Designing a nanobody against a limpet Mis18 domain protein

The target was a Mis18 domain-containing protein from Patellogastropoda, possibly a single domain of it: MDSSPPLREKKDSFHDLPIVFQCENCRTIIGDSFASVSSNSTLKMVTLDRVTKKVRIRDKLVSSSHTTDLGSSYNPLACETCNSDLGRIYRTTTIHLDELRDKFSLYVDRLSCYQIGSEEQKASLSSAAIPSVHYLQQQIIKLQAVSVSLNGRLMEIEDRLKEDSS

The starting binder was a nanobody of 119 residues: QVQLVESGGGLVQAGGSLRLSCAASGYTENIKIMGWYRQAPGKERELVAGIFSVLGPTYYADSVKGRFTISRDNAKNTVYLQMNSLKPEDTAVYYCAATLFKDPERIYWGQGTQVTVSS

Computed backbone of the complex, before any changes:
Amino acid sequence: MDSSPPLREKKDSFHDLPIVFQCENCRTIIGDSFASVSSNSTLKMVTLDRVTKKVRIRDKLVSSSHTTDLGSSYNPLACETCNSDLGRIYRTTTIHLDELRDKFSLYVDRLSCYQIGSEEQKASLSSAAIPSVHYLQQQIIKLQAVSVSLNGRLMEIEDRLKEDSS
Amino acid sequence: QVQLVESGGGLVQAGGSLRLSCAASGYTENIKIMGWYRQAPGKERELVAGIFSVLGPTYYADSVKGRFTISRDNAKNTVYLQMNSLKPEDTAVYYCAATLFKDPERIYWGQGTQVTVSS
Repeated sequence: MDSSPPLREKKDSFHDLPIVFQCENCRTIIGDSFASVSSNSTLKMVTLDRVTKKVRIRDKLVSSSHTTDLGSSYNPLACETCNSDLGRIYRTTTIHLDELRDKFSLYVDRLSCYQIGSEEQKASLSSAAIPSVHYLQQQIIKLQAVSVSLNGRLMEIEDRLKEDSS
Repeated sequence: QVQLVESGGGLVQAGGSLRLSCAASGYTENIKIMGWYRQAPGKERELVAGIFSVLGPTYYADSVKGRFTISRDNAKNTVYLQMNSLKPEDTAVYYCAATLFKDPERIYWGQGTQVTVSS
């Protein structure tokens, strides 16, 4: 009876921090952290159990040459949009890597990521990151305020022109 | 299991700075999110800051944005919380916390370190 923890107050918690993964080159959405099942700092990969349809599995089987996964084989993963190398899907593994078999292991340096519903500070500090929907909404609100201000200045100028012509 | 050990707490004057450290040991490749919660006397434990795995996206509670910075050294499996412009309201026990990929509903806690900000 441990599969369903008690519902707690809807406060910010680690459970509420979804991360979106995007292709670093073209910003195509690859997957999200809800699909994440492991990471490996030595291989510099994050592994997902599912990805979007924008991830293409290349046909060619490649034997690993890295000491950490030597003896394993995989198909490379590519971005459907820009053809960039994204990672690998292992087909045969040594026993300590069996949990990666047939899952999508993505290279960390080939991903851009952002947190859904997070604050604008994170988006602004990461100049290369694609802005969140919330951040874009804030920028739209700012532009609307500027538009209202410009309209007010325009009306003032029009009034001055009317006074000058008299 | 993952074990978390905090350090760096103490007494500091308002406006001052402290740096907390949390070293993780155990099955650290399974860590999904690491970060910090705090609990002031008589209050519920609240999330302060978090960092996702090896990719590094960060989260901050509104009360600490712009003043606190979380960072991670993946080689050492250590997260840091740089706390600047401290206020008496920041006084709390600060707990390092982590979630794991394979046990996503459980939060693992450190022992806590006291931070006291005097006026």

Residues are numbered sequentially along each chain, not by an antibody scheme. All structures and binding outcomes here were computed, and none was measured.

At the outset, the site had three main parts. A target loop bearing Phe14 lay against the binder's framework, CDR1 and CDR3. Target strands carrying Ile19, Phe21 and Cys113 offered a largely nonpolar surface to CDR2, and the stretch from Ser36 to Ser39 met binder Phe101. Each variant was compared with the parent, the best design up to that point.

We began with Tyr59Thr in CDR2, which left the modelled interaction about as strong as before. The tyrosine had hydrogen-bonded to target Asp12 and rested against it, Leu17 and Gln115, whereas threonine only grazed Gln115. A new backbone hydrogen bond between binder Glu29 and target Ser39 may have compensated. The parent stayed.

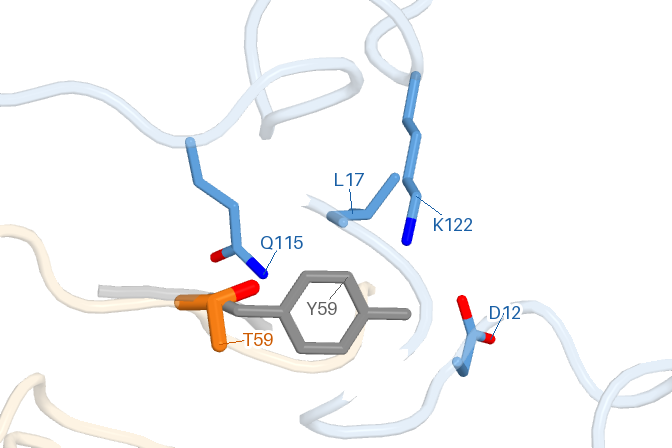
Tyr59Thr near target Asp12, Leu17 and Gln115, with the old side chain in gray, the new one in orange and target residues in blue. Dashes in these pictures mark polar contacts in a single prediction; the text follows the consensus of the predictions, so the two can differ.

Tyr27Pro/Val54Ser/Ala97Ile gave a large predicted loss, and the binder could no longer be placed reliably. In the parent, Tyr27 had no steady target contact, Val54 lay against target Ser39 and Ser41, and Ala97 met target Phe14. A bent CDR1 backbone, lost nonpolar contact or crowding at Phe14 could each have contributed.

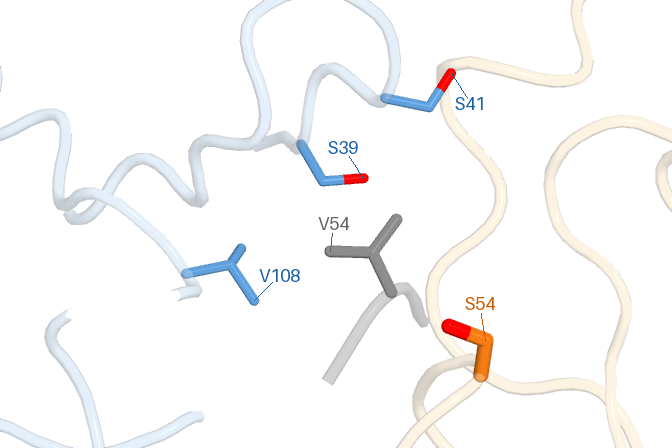
Val54Ser near target Ser39, Ser41 and Val108, with the variant laid onto the parent's pose.

With Glu105Arg in CDR3, the modelled interface deteriorated. Glutamate had only brushed target His15, while the arginine residue formed a backbone hydrogen bond to it. That contact does not explain the loss, though the reversed charge or longer side chain may have mattered.

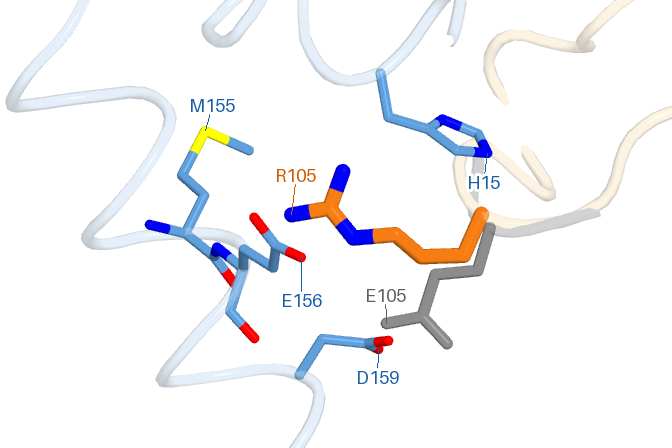
Glu105Arg with target His15, Met155, Glu156 and Asp159, the parent laid onto the variant's pose.

Leu55Gly was predicted to destabilize the complex. This CDR2 leucine had nestled among target Phe21, Val108 and Cys113. Glycine kept only a faint contact with Val108, and the binder shifted. Removing the side chain probably left a hydrophobic patch unfilled and made the loop more flexible.

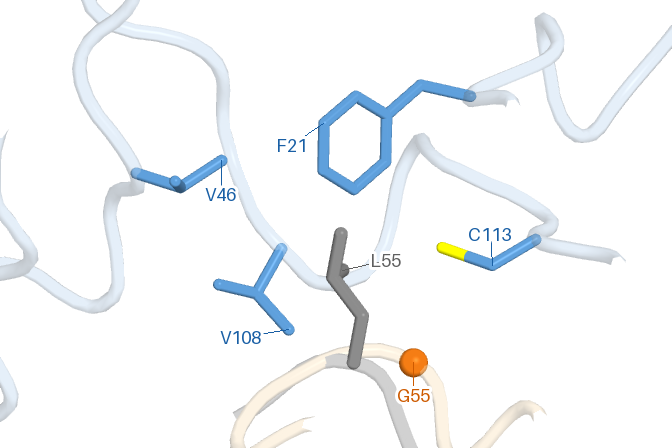
Leu55Gly with target Phe21, Val46, Val108 and Cys113.

Nearby, Pro57Asp made the modelled interaction much weaker, leaving no dependable binding arrangement. The proline had sat against target Ile19 and Cys113. A carboxylate there would likely have to shed water without finding a positive partner.

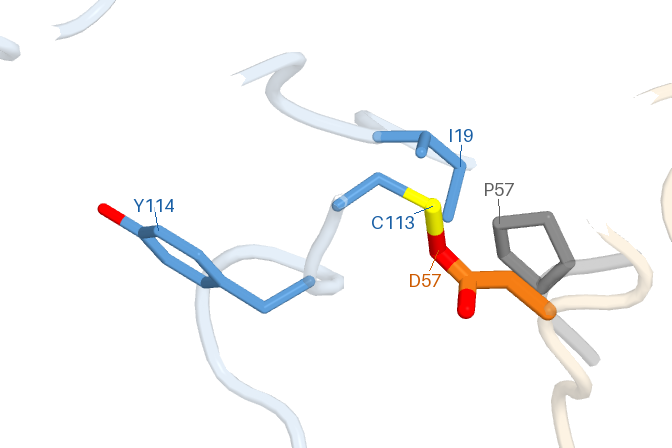
Pro57Asp beside target Ile19, Cys113 and Tyr114.

Glu29Asp in CDR1 brought no appreciable predicted change. Glutamate had hydrogen-bonded to both the side chain and backbone of target Ser41. The shorter aspartate kept the backbone bond and leaned on target Ser39 and Asn40, so either acid seemed to suit this polar edge. We kept the parent.

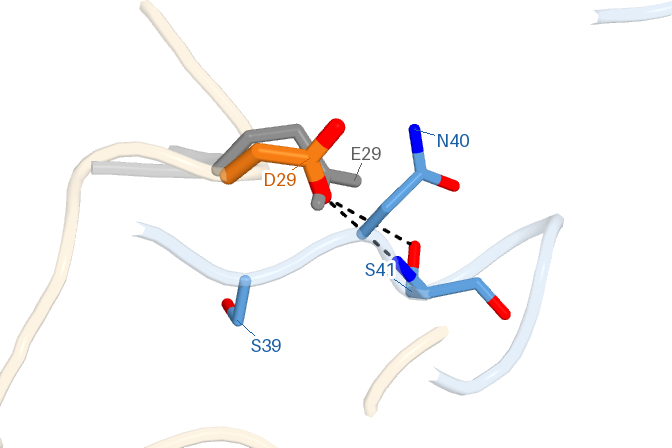
Glu29Asp beside target Ser39, Asn40 and Ser41.

Ser53Asp/Ala98Leu/Thr99Ile was predicted to destabilize the complex greatly, and its position on the target became uncertain. Binder Ser53 had hydrogen-bonded to target Ser39, while Thr99 had pressed against target Phe14 and Ala98 had scarcely reached it. Added charge or added bulk might have been responsible, but this variant could not separate them.

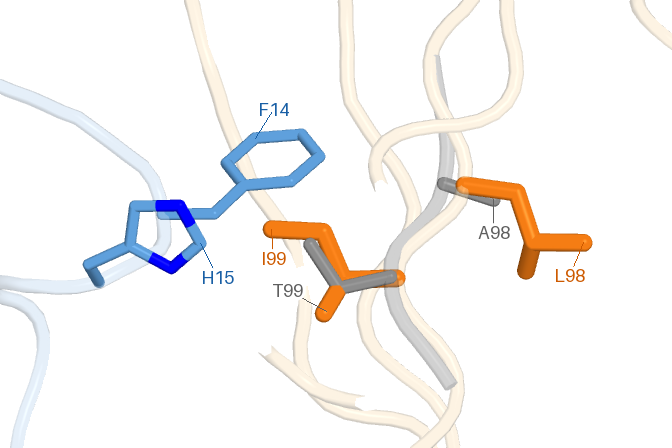
Thr99Ile and Ala98Leu near target Phe14 and His15, with the variant laid onto the parent's pose.

For Pro57Ile/Thr58Arg/Phe101Leu, the modelled interface deteriorated sharply, again without a trustworthy pose. Besides replacing the proline against target Ile19 and Cys113, it put a long cation where Thr58 had skimmed target Gln115, and removed the aromatic ring spanning target Ser36 to Ser39. Leucine may have covered that stretch poorly, but no single mutation could be blamed.

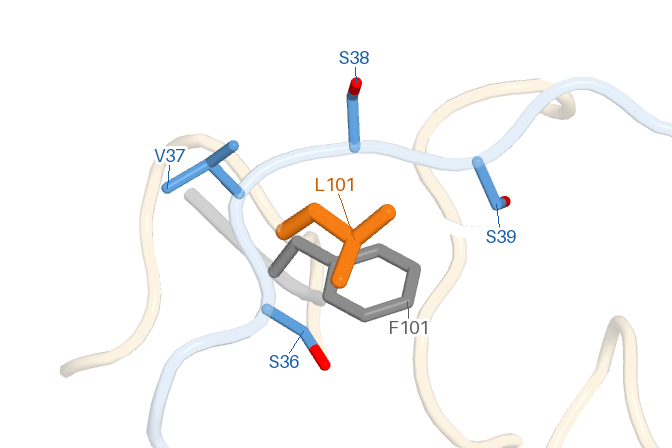
Phe101Leu beside target Ser36, Val37, Ser38 and Ser39.

Pro57Ala produced a predicted gain. Alanine kept the contact with target Ile19 but not with Cys113, and binder Val54 now reached target Val46. A small nonpolar residue free of proline's ring may have let CDR2 settle better, a reading compatible with the losses involving charged aspartate and bulkier isoleucine here. This variant became the parent.

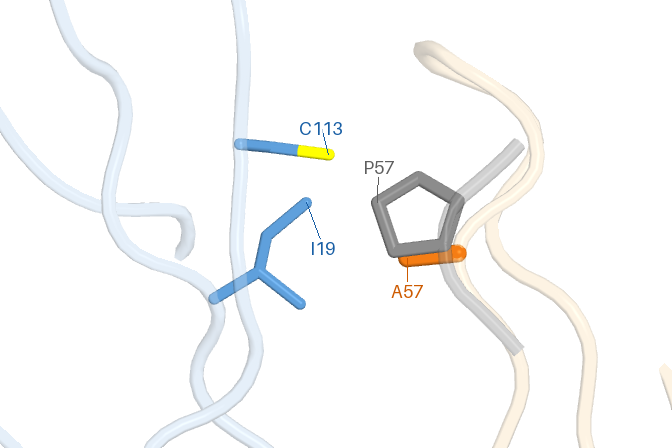
Pro57Ala with target Ile19 and Cys113.

On that background, Ala97Thr made the modelled interaction far weaker, with no reliable placement of the binder. The alanine's methyl group had lain directly against target Phe14. Threonine, like the isoleucine tried earlier, branches close to the backbone, which suggested that there was little spare room beside the ring.

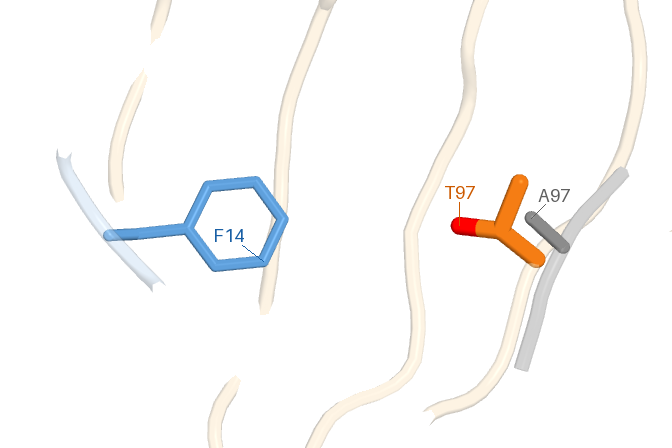
Ala97Thr next to target Phe14.

The modelled interface was essentially unchanged by Glu105Ser, and the parent was retained. Both residues hydrogen-bonded to target His15 through their backbone, which needs no particular side chain. The negative charge thus appeared dispensable, and the earlier loss probably reflected something about arginine itself.

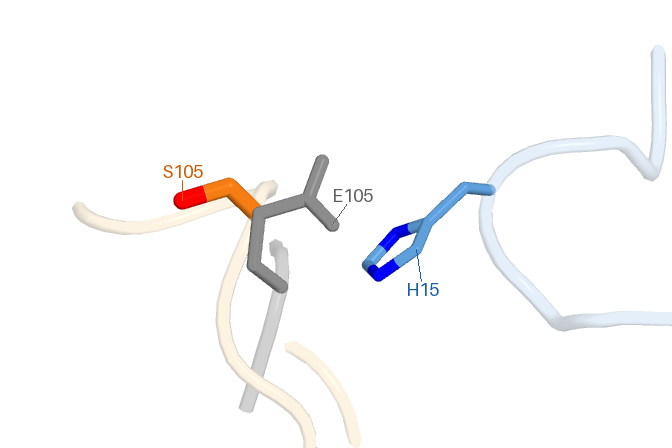
Glu105Ser next to target His15.

Ala98Leu, this time alone, gave a predicted loss. Both alanine and leucine made only marginal contact with target Phe14, so the contacts offer no explanation. The larger side chain may have disturbed the base of CDR3.

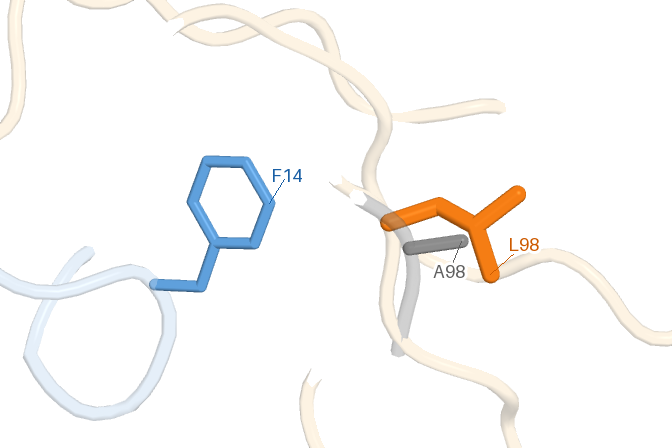
Ala98Leu near target Phe14.

Ile33Gln/Val54Ala/Ile107Thr was predicted to stabilize the complex. Binder Ile33 had simply rested on target Phe14. Glutamine kept that contact, extended to Asp16 and Leu17, and hydrogen-bonded to the backbone of His15 and Leu17. Binder Ala54 retained target Val46 but gave up Phe21. At binder position 107, isoleucine had touched target His15, whereas threonine lay against Phe14 and hydrogen-bonded to its backbone.

The binder also shifted. Its Lys32 traded a hydrogen bond to the backbone of target Ser33 for a salt bridge with Asp16, and its Phe52 gained target Ser36 and Val46. Framework Tyr37 lost its hydrogen bond to target Phe14, and Leu47 left target Asp12. Pairing polar side chains with the loop's exposed backbone plausibly helped, though no mutation could be credited alone. All three were carried forward.

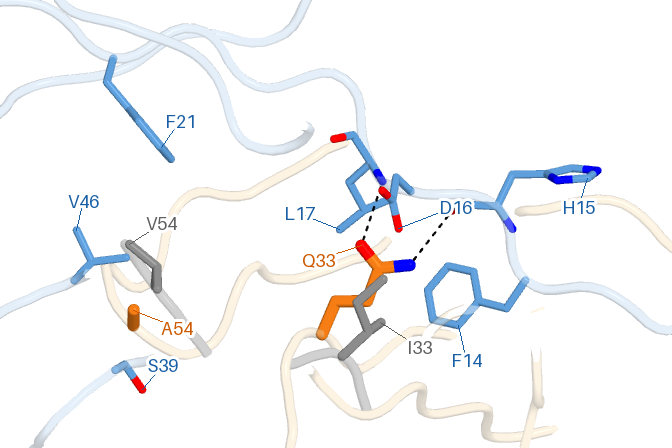
Ile33Gln and Val54Ala with target Phe14, His15, Asp16, Leu17, Phe21 and Val46.

A large predicted loss followed Lys32Asn, for which no convincing pose emerged. Asparagine is shorter and neutral and could not reproduce the salt bridge to target Asp16, suggesting that the shifted arrangement relied on this charge pair.

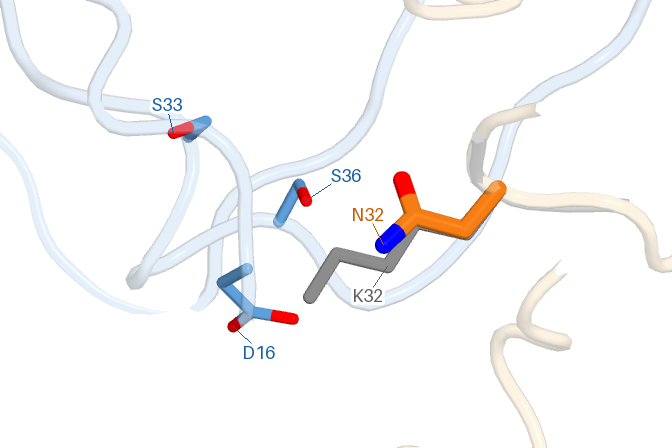
Lys32Asn near target Asp16, Ser33 and Ser36, with the variant laid onto the parent's pose.

With Thr58Pro, the modelled interface improved, and the variant became the parent. Threonine and proline alike only brushed target Ile19 and Gln115, so direct contacts did not account for the gain. Proline may have held the end of CDR2 in a suitable shape.

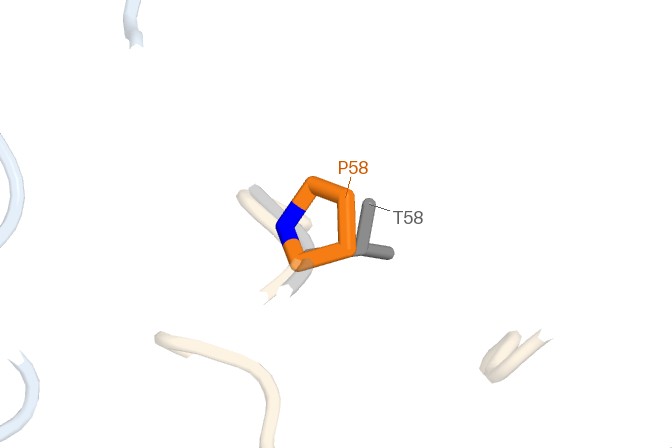
Thr58Pro, with no target residue close enough to be drawn.

Phe52Ile/Leu55Ile/Thr107Tyr made the modelled interaction much weaker, and the pose could not be determined with confidence. Binder Phe52 had covered target Phe21, Ser33, Ser36 and Val46, while Leu55 had fitted among target Phe21, Val108, Leu111 and Cys113. Thr107 had bonded to the backbone of target Phe14. The isoleucines preserved hydrophobicity but changed shape, and tyrosine added bulk. Any of these might have spoiled the fit.

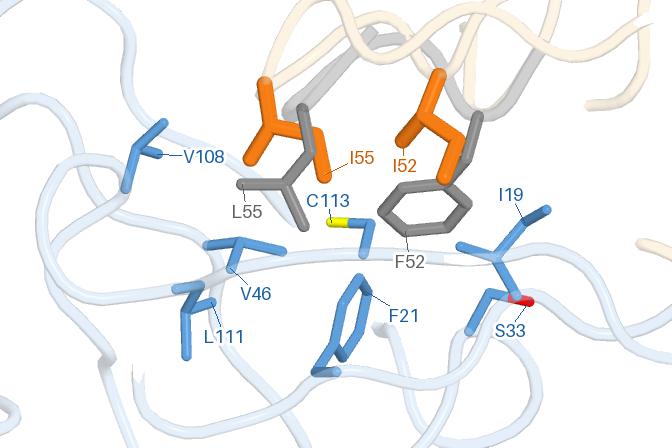
Leu55Ile and Phe52Ile with target Phe21, Ser33, Val46, Val108, Leu111 and Cys113.

The best design overall therefore carried Ile33Gln/Val54Ala/Pro57Ala/Thr58Pro/Ile107Thr. It showed a large predicted gain over the start, with a confidently modelled interface.

Its sequence was: QVQLVESGGGLVQAGGSLRLSCAASGYTENIKQMGWYRQAPGKERELVAGIFSALGAPYYADSVKGRFTISRDNAKNTVYLQMNSLKPEDTAVYYCAATLFKDPERTYWGQGTQVTVSS

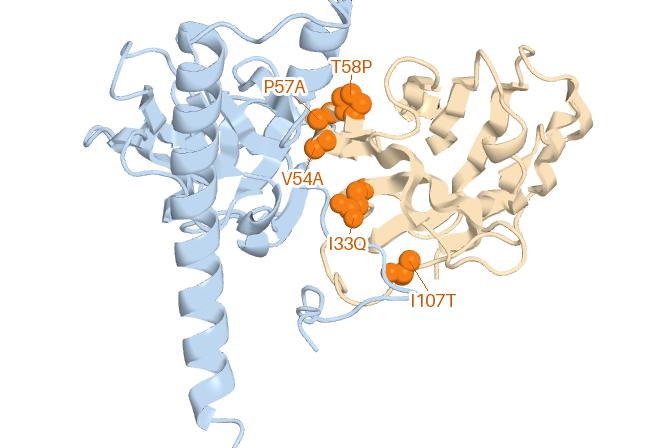
The final complex, with the target in pale blue, the binder in pale orange and side chains that differ from the start as orange spheres.

So what does this target want from a binder? Around target Phe14, the predictions favor close packing, with alanine at binder position 97 and another alanine beside it at 98. They favor Gln33 and Thr107 bonding to that loop's backbone, although these arrived together with Ala54, and Lys32 pairing with target Asp16. On the nonpolar strands, they favor leucine at binder position 55 and alanine at 57, followed by proline at 58. Binder Phe52 and Phe101 supplied broad aromatic contact but were never changed alone, and the salt bridge from binder Lys102 to target Glu99 went untested.

Binder positions 29, 59 and 105 allowed some latitude. The changes to avoid, on these predictions, are added bulk at 97 or 98, an acid at 57, arginine at 105, and loss of the leucine side chain at 55 or the positive charge at 32.